The target was a PIN domain-containing protein from the Microgenomates group. Its binding site was a mostly helical surface mixing hydrophobic, polar and charged side chains, and the binder was a 125-residue nanobody (VHH).

Target sequence: MDRVVLDTDTLIDYSKGYAPWIDTAMQTGSIRPVLPTIVIAEFFASKTLDDPYEIEVADRTFALFDRQDLTEPIAKTLGGLLRHKTYPVGAGTADLIIAATALSLQAPLATRNTAHFRSIPGLAFFPKVLP

Starting nanobody: QVQLQESGGGLVQPGGSLRLSCAASGFTVSDFAMGWFRQAPGKEREFVAASMSVGGRTNYADSVKGRFTISTDNAKNTVYLQMNSLNSGDTAVYYCAARMNLMLPLDDIGTYSYWGQGTQVTVSS

Computed backbone of the complex, before any changes:
Amino acid sequence: MDRVVLDTDTLIDYSKGYAPWIDTAMQTGSIRPVLPTIVIAEFFASKTLDDPYEIEVADRTFALFDRQDLTEPIAKTLGGLLRHKTYPVGAGTADLIIAATALSLQAPLATRNTAHFRSIPGLAFFPKVLP
Amino acid sequence: QVQLQESGGGLVQPGGSLRLSCAASGFTVSDFAMGWFRQAPGKEREFVAASMSVGGRTNYADSVKGRFTISTDNAKNTVYLQMNSLNSGDTAVYYCAARMNLMLPLDDIGTYSYWGQGTQVTVSS
Repeated sequence: MDRVVLDTDTLIDYSKGYAPWIDTAMQTGSIRPVLPTIVIAEFFASKTLDDPYEIEVADRTFALFDRQDLTEPIAKTLGGLLRHKTYPVGAGTADLIIAATALSLQAPLATRNTAHFRSIPGLAFFPKVLP
Repeated sequence: QVQLQESGGGLVQPGGSLRLSCAASGFTVSDFAMGWFRQAPGKEREFVAASMSVGGRTNYADSVKGRFTISTDNAKNTVYLQMNSLNSGDTAVYYCAARMNLMLPLDDIGTYSYWGQGTQVTVSS
């Protein structure tokens, strides 16, 4: 089963109906979307989640995904990125945690901003870019 | 494989009642947004009713409020549409629909991914 790590923009797109491939992937079992829990933190920073009903809907939605906490192995991978400074200038902590999650799971990252992550060695992208 | 199977359509007199059923397989109805839509001859498919288990949320088209009730039986993985006080404007093919995305408006036909084959409801004088 191929896993794909979602970034925050991808989850926001899904919430707005712009990423229907996620529903298809979960129903067919062709790809298993993975939601890093740091992405949940960024999504909850949205003002649209002040309403208790919106929070409950979001929580139910997150329960559909394979959620991935920042584990010790992922933290060590993140530490390697920070030590070698192999990330783009201005990359935020959340972006680096998301990238480290994808690297540690050996799974591609689904993002609209591949240029932002391109400098990170070994990071693959979904959909796959062919030569 | 996701499948939706409607049943319970038929011929009914004005003022009568019918209960439509939508048996689901390949997913759990309580995890999805479930909806009923209808299409009269020569018209576009239109929203009738929808529900999701989260928050017990339901939505009804204005033309059916107070007459139609959407409900679920989780043990049978089945969604129902109880239709009362039927009139000729209710004649249509009725479709059950489902989508996994819970964060989109319930009445937006374009967001539903899975559809049944439809069941004919005819209200004749």

All structures and binding effects here were computed, and only experiments could confirm them. Numbering runs sequentially along each chain and follows no antibody scheme.

In the starting model, the nanobody's CDR1 met target R60, and CDR2 lay against target E56, V57 and R60. CDR3 spread more widely, reaching target Y14 through G17, M26, Q27, F43 and the helical face from V57 to L64.

The first candidate was D31Q in CDR1, replacing an aspartate that formed a salt bridge with target R60. In the model, D31Q appeared to leave the nanobody no better or worse at binding, and the starting design was retained. The glutamine made no lasting target contact, which suggested that the salt bridge was dispensable in this background, at least with a polar substitute.

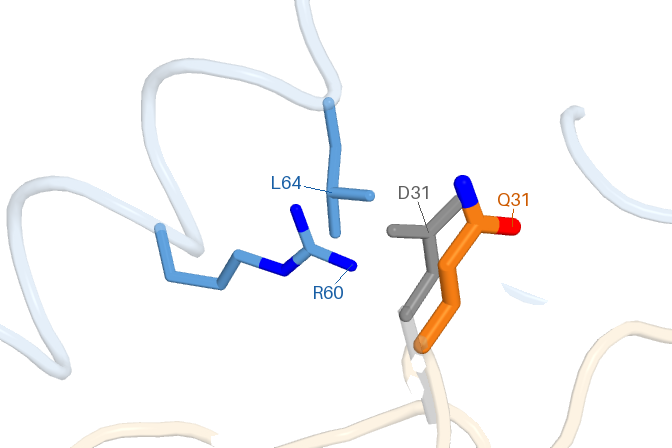
D31Q beside target R60 and L64, with the old side chain in gray, the new one in orange and target residues in blue. Throughout, dashed lines are the polar contacts of just the one model drawn; the text follows the consensus of the predictions, so the two can differ.

L102E put an acid in place of a CDR3 leucine that rested against target R60. It made predicted binding weaker, and the variant could not be placed reliably on the target. A nearby arginine does not guarantee a salt bridge, and the leucine's nonpolar surface may have suited this spot better.

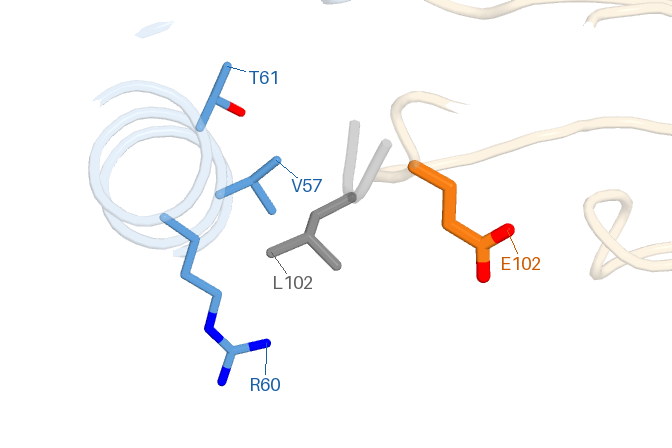
L102E with target V57, R60 and T61.

M103I+L104V changed adjacent CDR3 residues. The methionine had contacted target Y14, S15, F43, V57 and T61, and the leucine target K16 and G17. Predicted binding trailed that of the best design so far, with no dependable bound arrangement. Shorter, beta-branched side chains may have lost reach or altered the loop, though the two effects could not be separated.

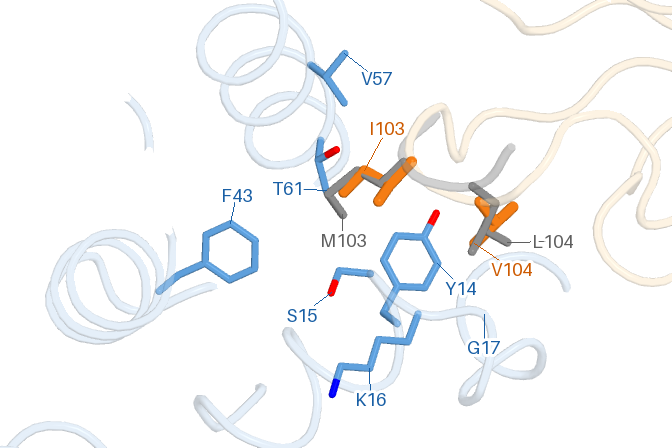
M103I+L104V among target Y14 through G17, F43, V57 and T61.

M103F put an aromatic ring where the methionine had met target Y14, S15, F43, V57 and T61. The modelled nanobody came out better at binding, and M103F was carried forward. The phenylalanine kept those contacts and added target A58. A broad, rigid ring probably filled this largely hydrophobic pocket more completely than a flexible chain had.

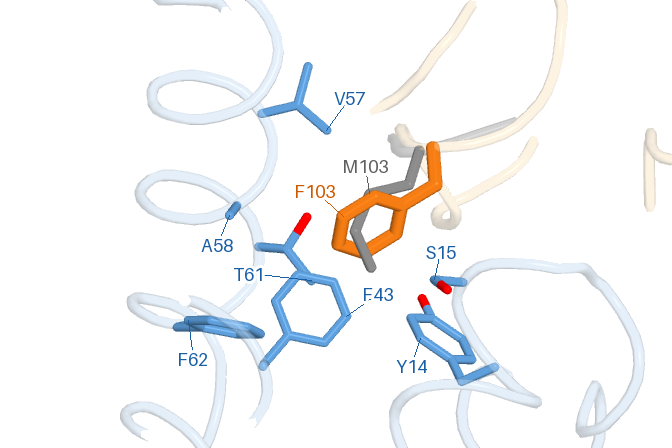
M103F among target Y14, S15, F43, V57, A58, T61 and F62.

S113G removed a CDR3 side chain that had no persistent contact with the target. The replacement strengthened computed binding and was kept. The glycine backbone hydrogen-bonded to target Q27. Elsewhere, binder M100 gained target F65 and binder F103 gained target F62, while binder G55 lost its backbone hydrogen bond to target E56. Glycine's conformational freedom may have let CDR3 settle more closely into the site.

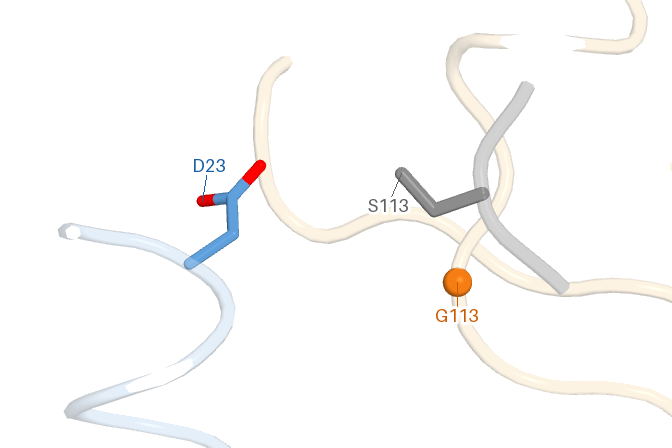
S113G with target D23.

F103I exchanged the CDR3 ring, by then against target S15, F43, V57, A58, T61 and F62, for a branched aliphatic side chain. Predicted binding fell far behind that of the best design so far, and no trustworthy pose emerged. Hydrophobicity alone seemed insufficient, with isoleucine probably too short and poorly shaped for the pocket.

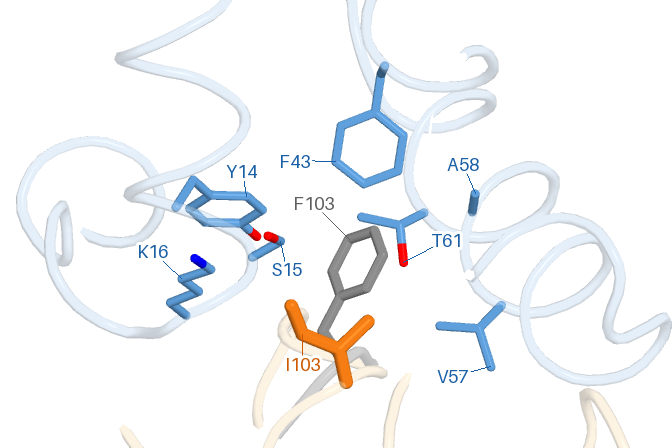
F103I laid onto the earlier design's pose, with target Y14, S15, K16, F43, V57, A58 and T61.

D31G removed the CDR1 side chain that paired with target R60 and now also leaned on target L64. In the model, this left the nanobody worse at binding. The glycine only grazed R60, and the contacts of binder M100 with target F65 and binder F103 with target F62 disappeared. Unlike the earlier glutamine, glycine offered no polar side chain, and its effect may have extended to how CDR3 was seated.

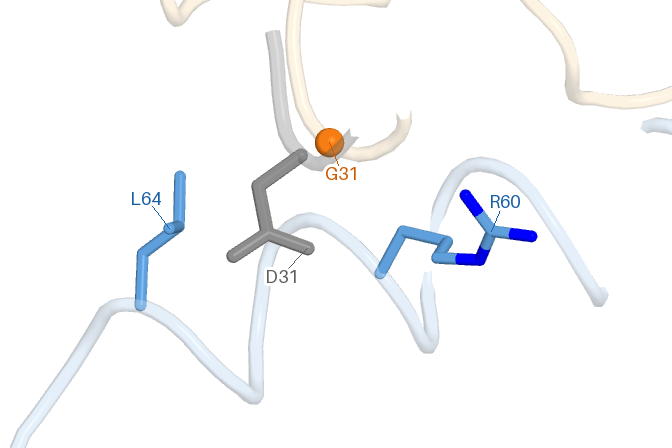
D31G beside target R60 and L64.

G56D+Y114L combined a replacement at a CDR2 glycine, which had no regular target partner, with one at a CDR3 tyrosine that lay against target Q27. The pair made predicted binding stronger, and both were carried forward. The aspartate found no steady partner and the leucine only brushed Q27, but binder N101 gained a backbone hydrogen bond to target Y14. The benefit may therefore have been indirect, and neither replacement could be credited alone.

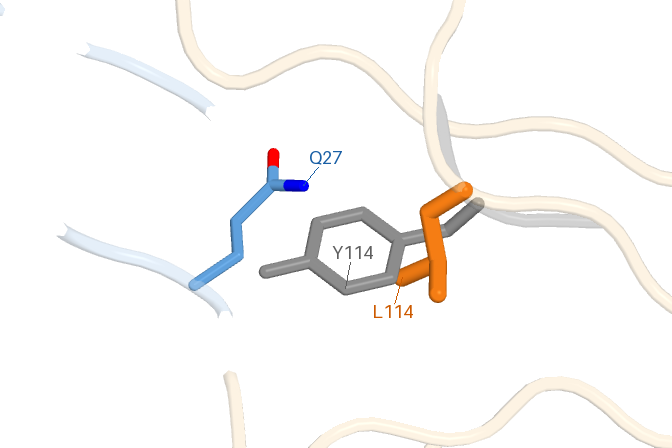
Y114L beside target Q27.

V54I+F103L altered the CDR2 valine touching target Y53, E56, V57 and R60, along with the CDR3 ring touching target S15, F43, V57, A58, T61 and F62. Computed binding trailed that of the best design so far by a wide margin. The isoleucine kept the valine's partners, but the leucine lost target F43 and F62, and binder D31 lost its salt bridge to target R60. Lost aromatic packing was a plausible cause, consistent with F103I, although V54I could have contributed.

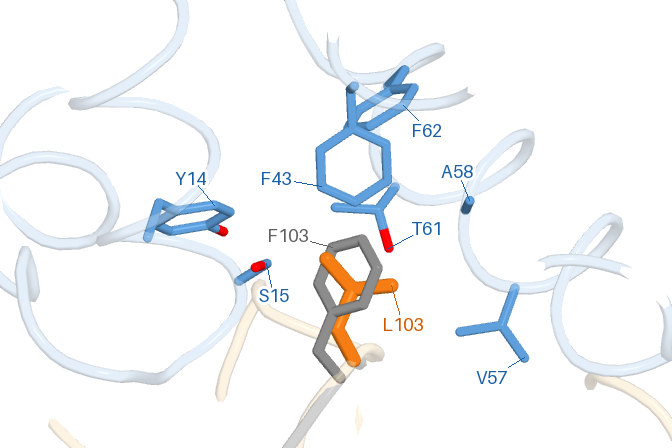
F103L among target Y14, S15, F43, V57, A58, T61 and F62.

I109L+L114Y changed a CDR3 isoleucine with no stable target contact and restored tyrosine where leucine had skimmed target Q27. The nanobody appeared worse at binding in the model. The tyrosine lay against Q27 again, while the backbone hydrogen bond from binder N101 to target Y14 vanished. This hinted that a tyrosine here cost a more useful interaction elsewhere, but I109L prevented a clean assignment.

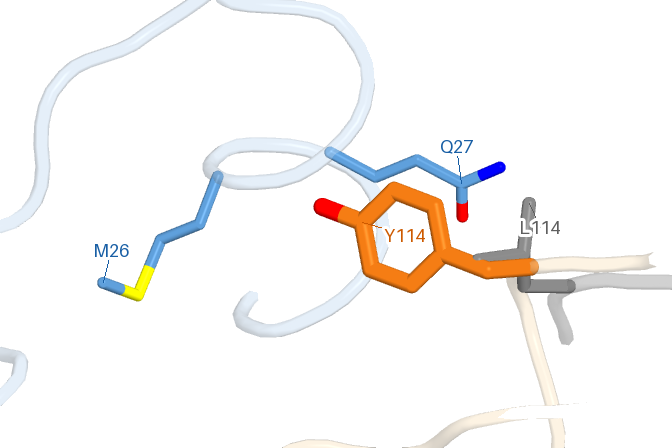
L114Y with target M26 and Q27.

G55A+L102T replaced a CDR2 glycine in light contact with target Y53 and E56, and a CDR3 leucine that by now only grazed target V57, R60 and T61. Together they made predicted binding much weaker, leaving no reliable pose to inspect. The added methyl may have crowded CDR2, or the smaller, polar threonine may have unsettled CDR3.

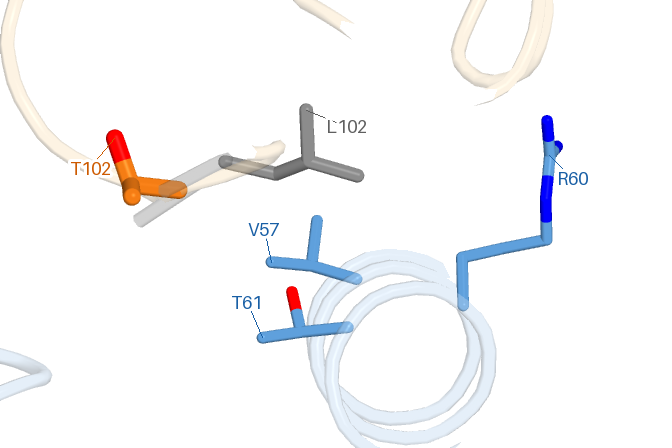
L102T laid onto the earlier design's pose, with target V57, R60 and T61.

D31L put a similarly sized hydrophobe in place of the CDR1 aspartate that engaged target R60 and L64. Modelled binding fell far short of that of the best design so far. The salt bridge was gone and the leucine scarcely reached L64. Binder M100 lost target F65 and binder F103 lost target F62, although binder N101 gained a backbone hydrogen bond to target D23. Position 31 seemed to prefer a polar side chain beside the arginine, with the caveat that glutamine had been tested in an earlier background.

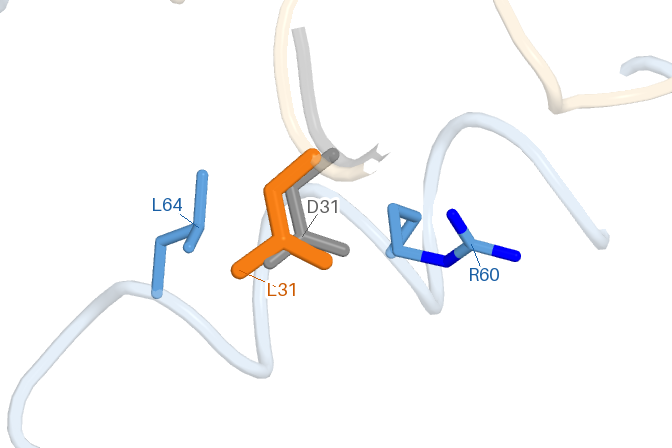
D31L beside target R60 and L64.

F32M+M100T changed a CDR1 phenylalanine at the fringe of target Q27 and L64, and a CDR3 methionine nestled against target M26, L64 and F65. In the model, the pair left the nanobody far worse at binding. The threonine retained only M26, and the new methionine just brushed Q27. Binder F103 lost target F62, while binder N101 gained a backbone hydrogen bond to target D23. Threonine was probably too short and polar to cover the hydrophobic patch, though losing the CDR1 ring may also have mattered.

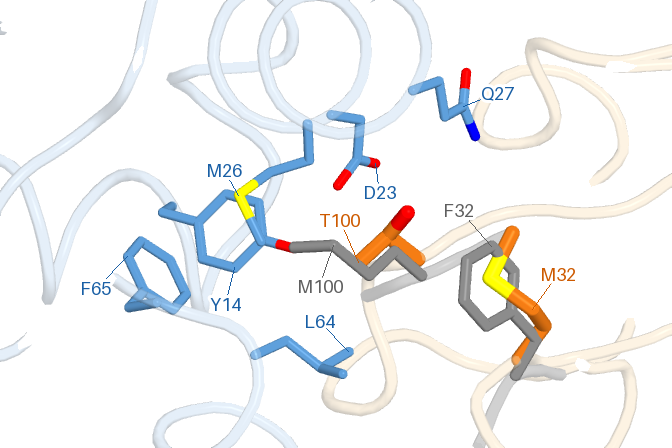
F32M+M100T with target Y14, D23, M26, Q27, L64 and F65.

F32M+L102F paired the same CDR1 replacement, near target Q27 and L64, with a ring at the CDR3 leucine that lightly met target V57, R60 and T61. This weakened computed binding greatly. The methionine settled against Q27, the new ring met R60, and binder G55 recovered its hydrogen bond to target E56. However, binder V54 lost target Y53, binder M100 lost target F65, and binder N101 lost its backbone hydrogen bond to target Y14. Closer local contacts may have shifted the rest of the interface. F32M was common to both of these pairs but was never tested alone.

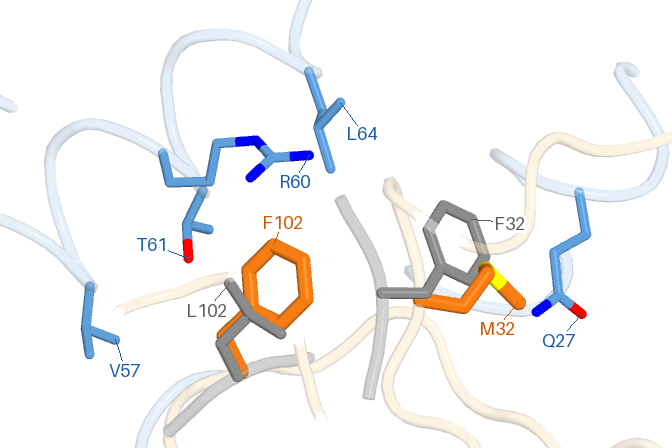
F32M+L102F with target Q27, V57, R60, T61 and L64.

S53F introduced a large aromatic residue where a CDR2 serine hydrogen-bonded to target R60. Predicted binding lagged behind that of the best design so far. The ring made no sustained target contact, and the salt bridge between binder D31 and R60 was also lost. The serine's small hydroxyl-bearing side chain may have helped hold the arginine in position.

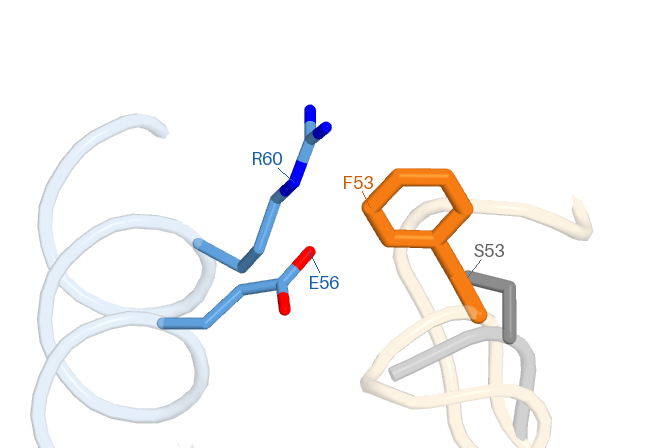
S53F with target E56 and R60.

N101F replaced a CDR3 asparagine that lay against target Y14 and hydrogen-bonded to it through both backbone and side chain. The modelled nanobody came out far worse at binding, without a credible bound pose. Phenylalanine could not reproduce the amide's hydrogen bonding, and its bulk may have kept the loop from approaching.

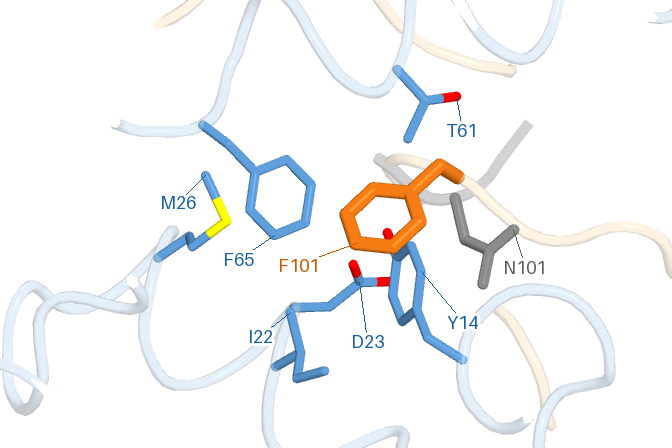
N101F laid onto the earlier design's pose, with target Y14, I22, D23, M26, T61 and F65.

The best design overall was G56D+M103F+S113G+Y114L. Its predicted binding was far better than that of the starting nanobody, and its interface was modelled with confidence.

Final nanobody: QVQLQESGGGLVQPGGSLRLSCAASGFTVSDFAMGWFRQAPGKEREFVAASMSVGDRTNYADSVKGRFTISTDNAKNTVYLQMNSLNSGDTAVYYCAARMNLFLPLDDIGTYGLWGQGTQVTVSS

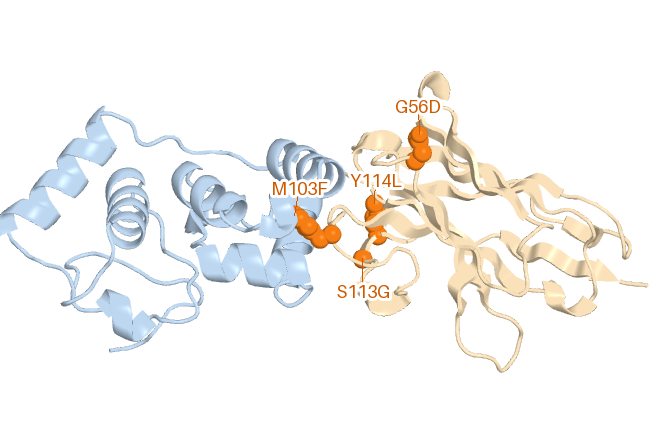
The whole final complex, with the target in pale blue, the nanobody in pale orange and side chains that differ from the start as orange spheres.

Against this target, the predictions favored a hydrophobic CDR3 core supported by polar contacts. Binder position 103 did best with phenylalanine, which reached target F43 and F62. Methionine at binder position 100 covered target M26, L64 and F65, and asparagine at 101 hydrogen-bonded to target Y14. Around target R60, the favored arrangement combined the binder's S30 backbone, a polar residue such as aspartate at 31 and a small hydrogen-bonding residue at 53. At the edges, binder V54 and R57 met target Y53, binder L104 met target K16 and G17, and framework V2 met target Q27.

The predictions also favored glycine at binder position 113, and D56 together with L114, despite little direct side-chain contact. They disfavored smaller aliphatic residues at 103, glycine or leucine at 31, phenylalanine at 53 or 101, and glutamate at 102. Paired replacements involving binder F32, G55 or L102 fared much worse too, so light contact with the target was a poor guide to which residues could safely be changed.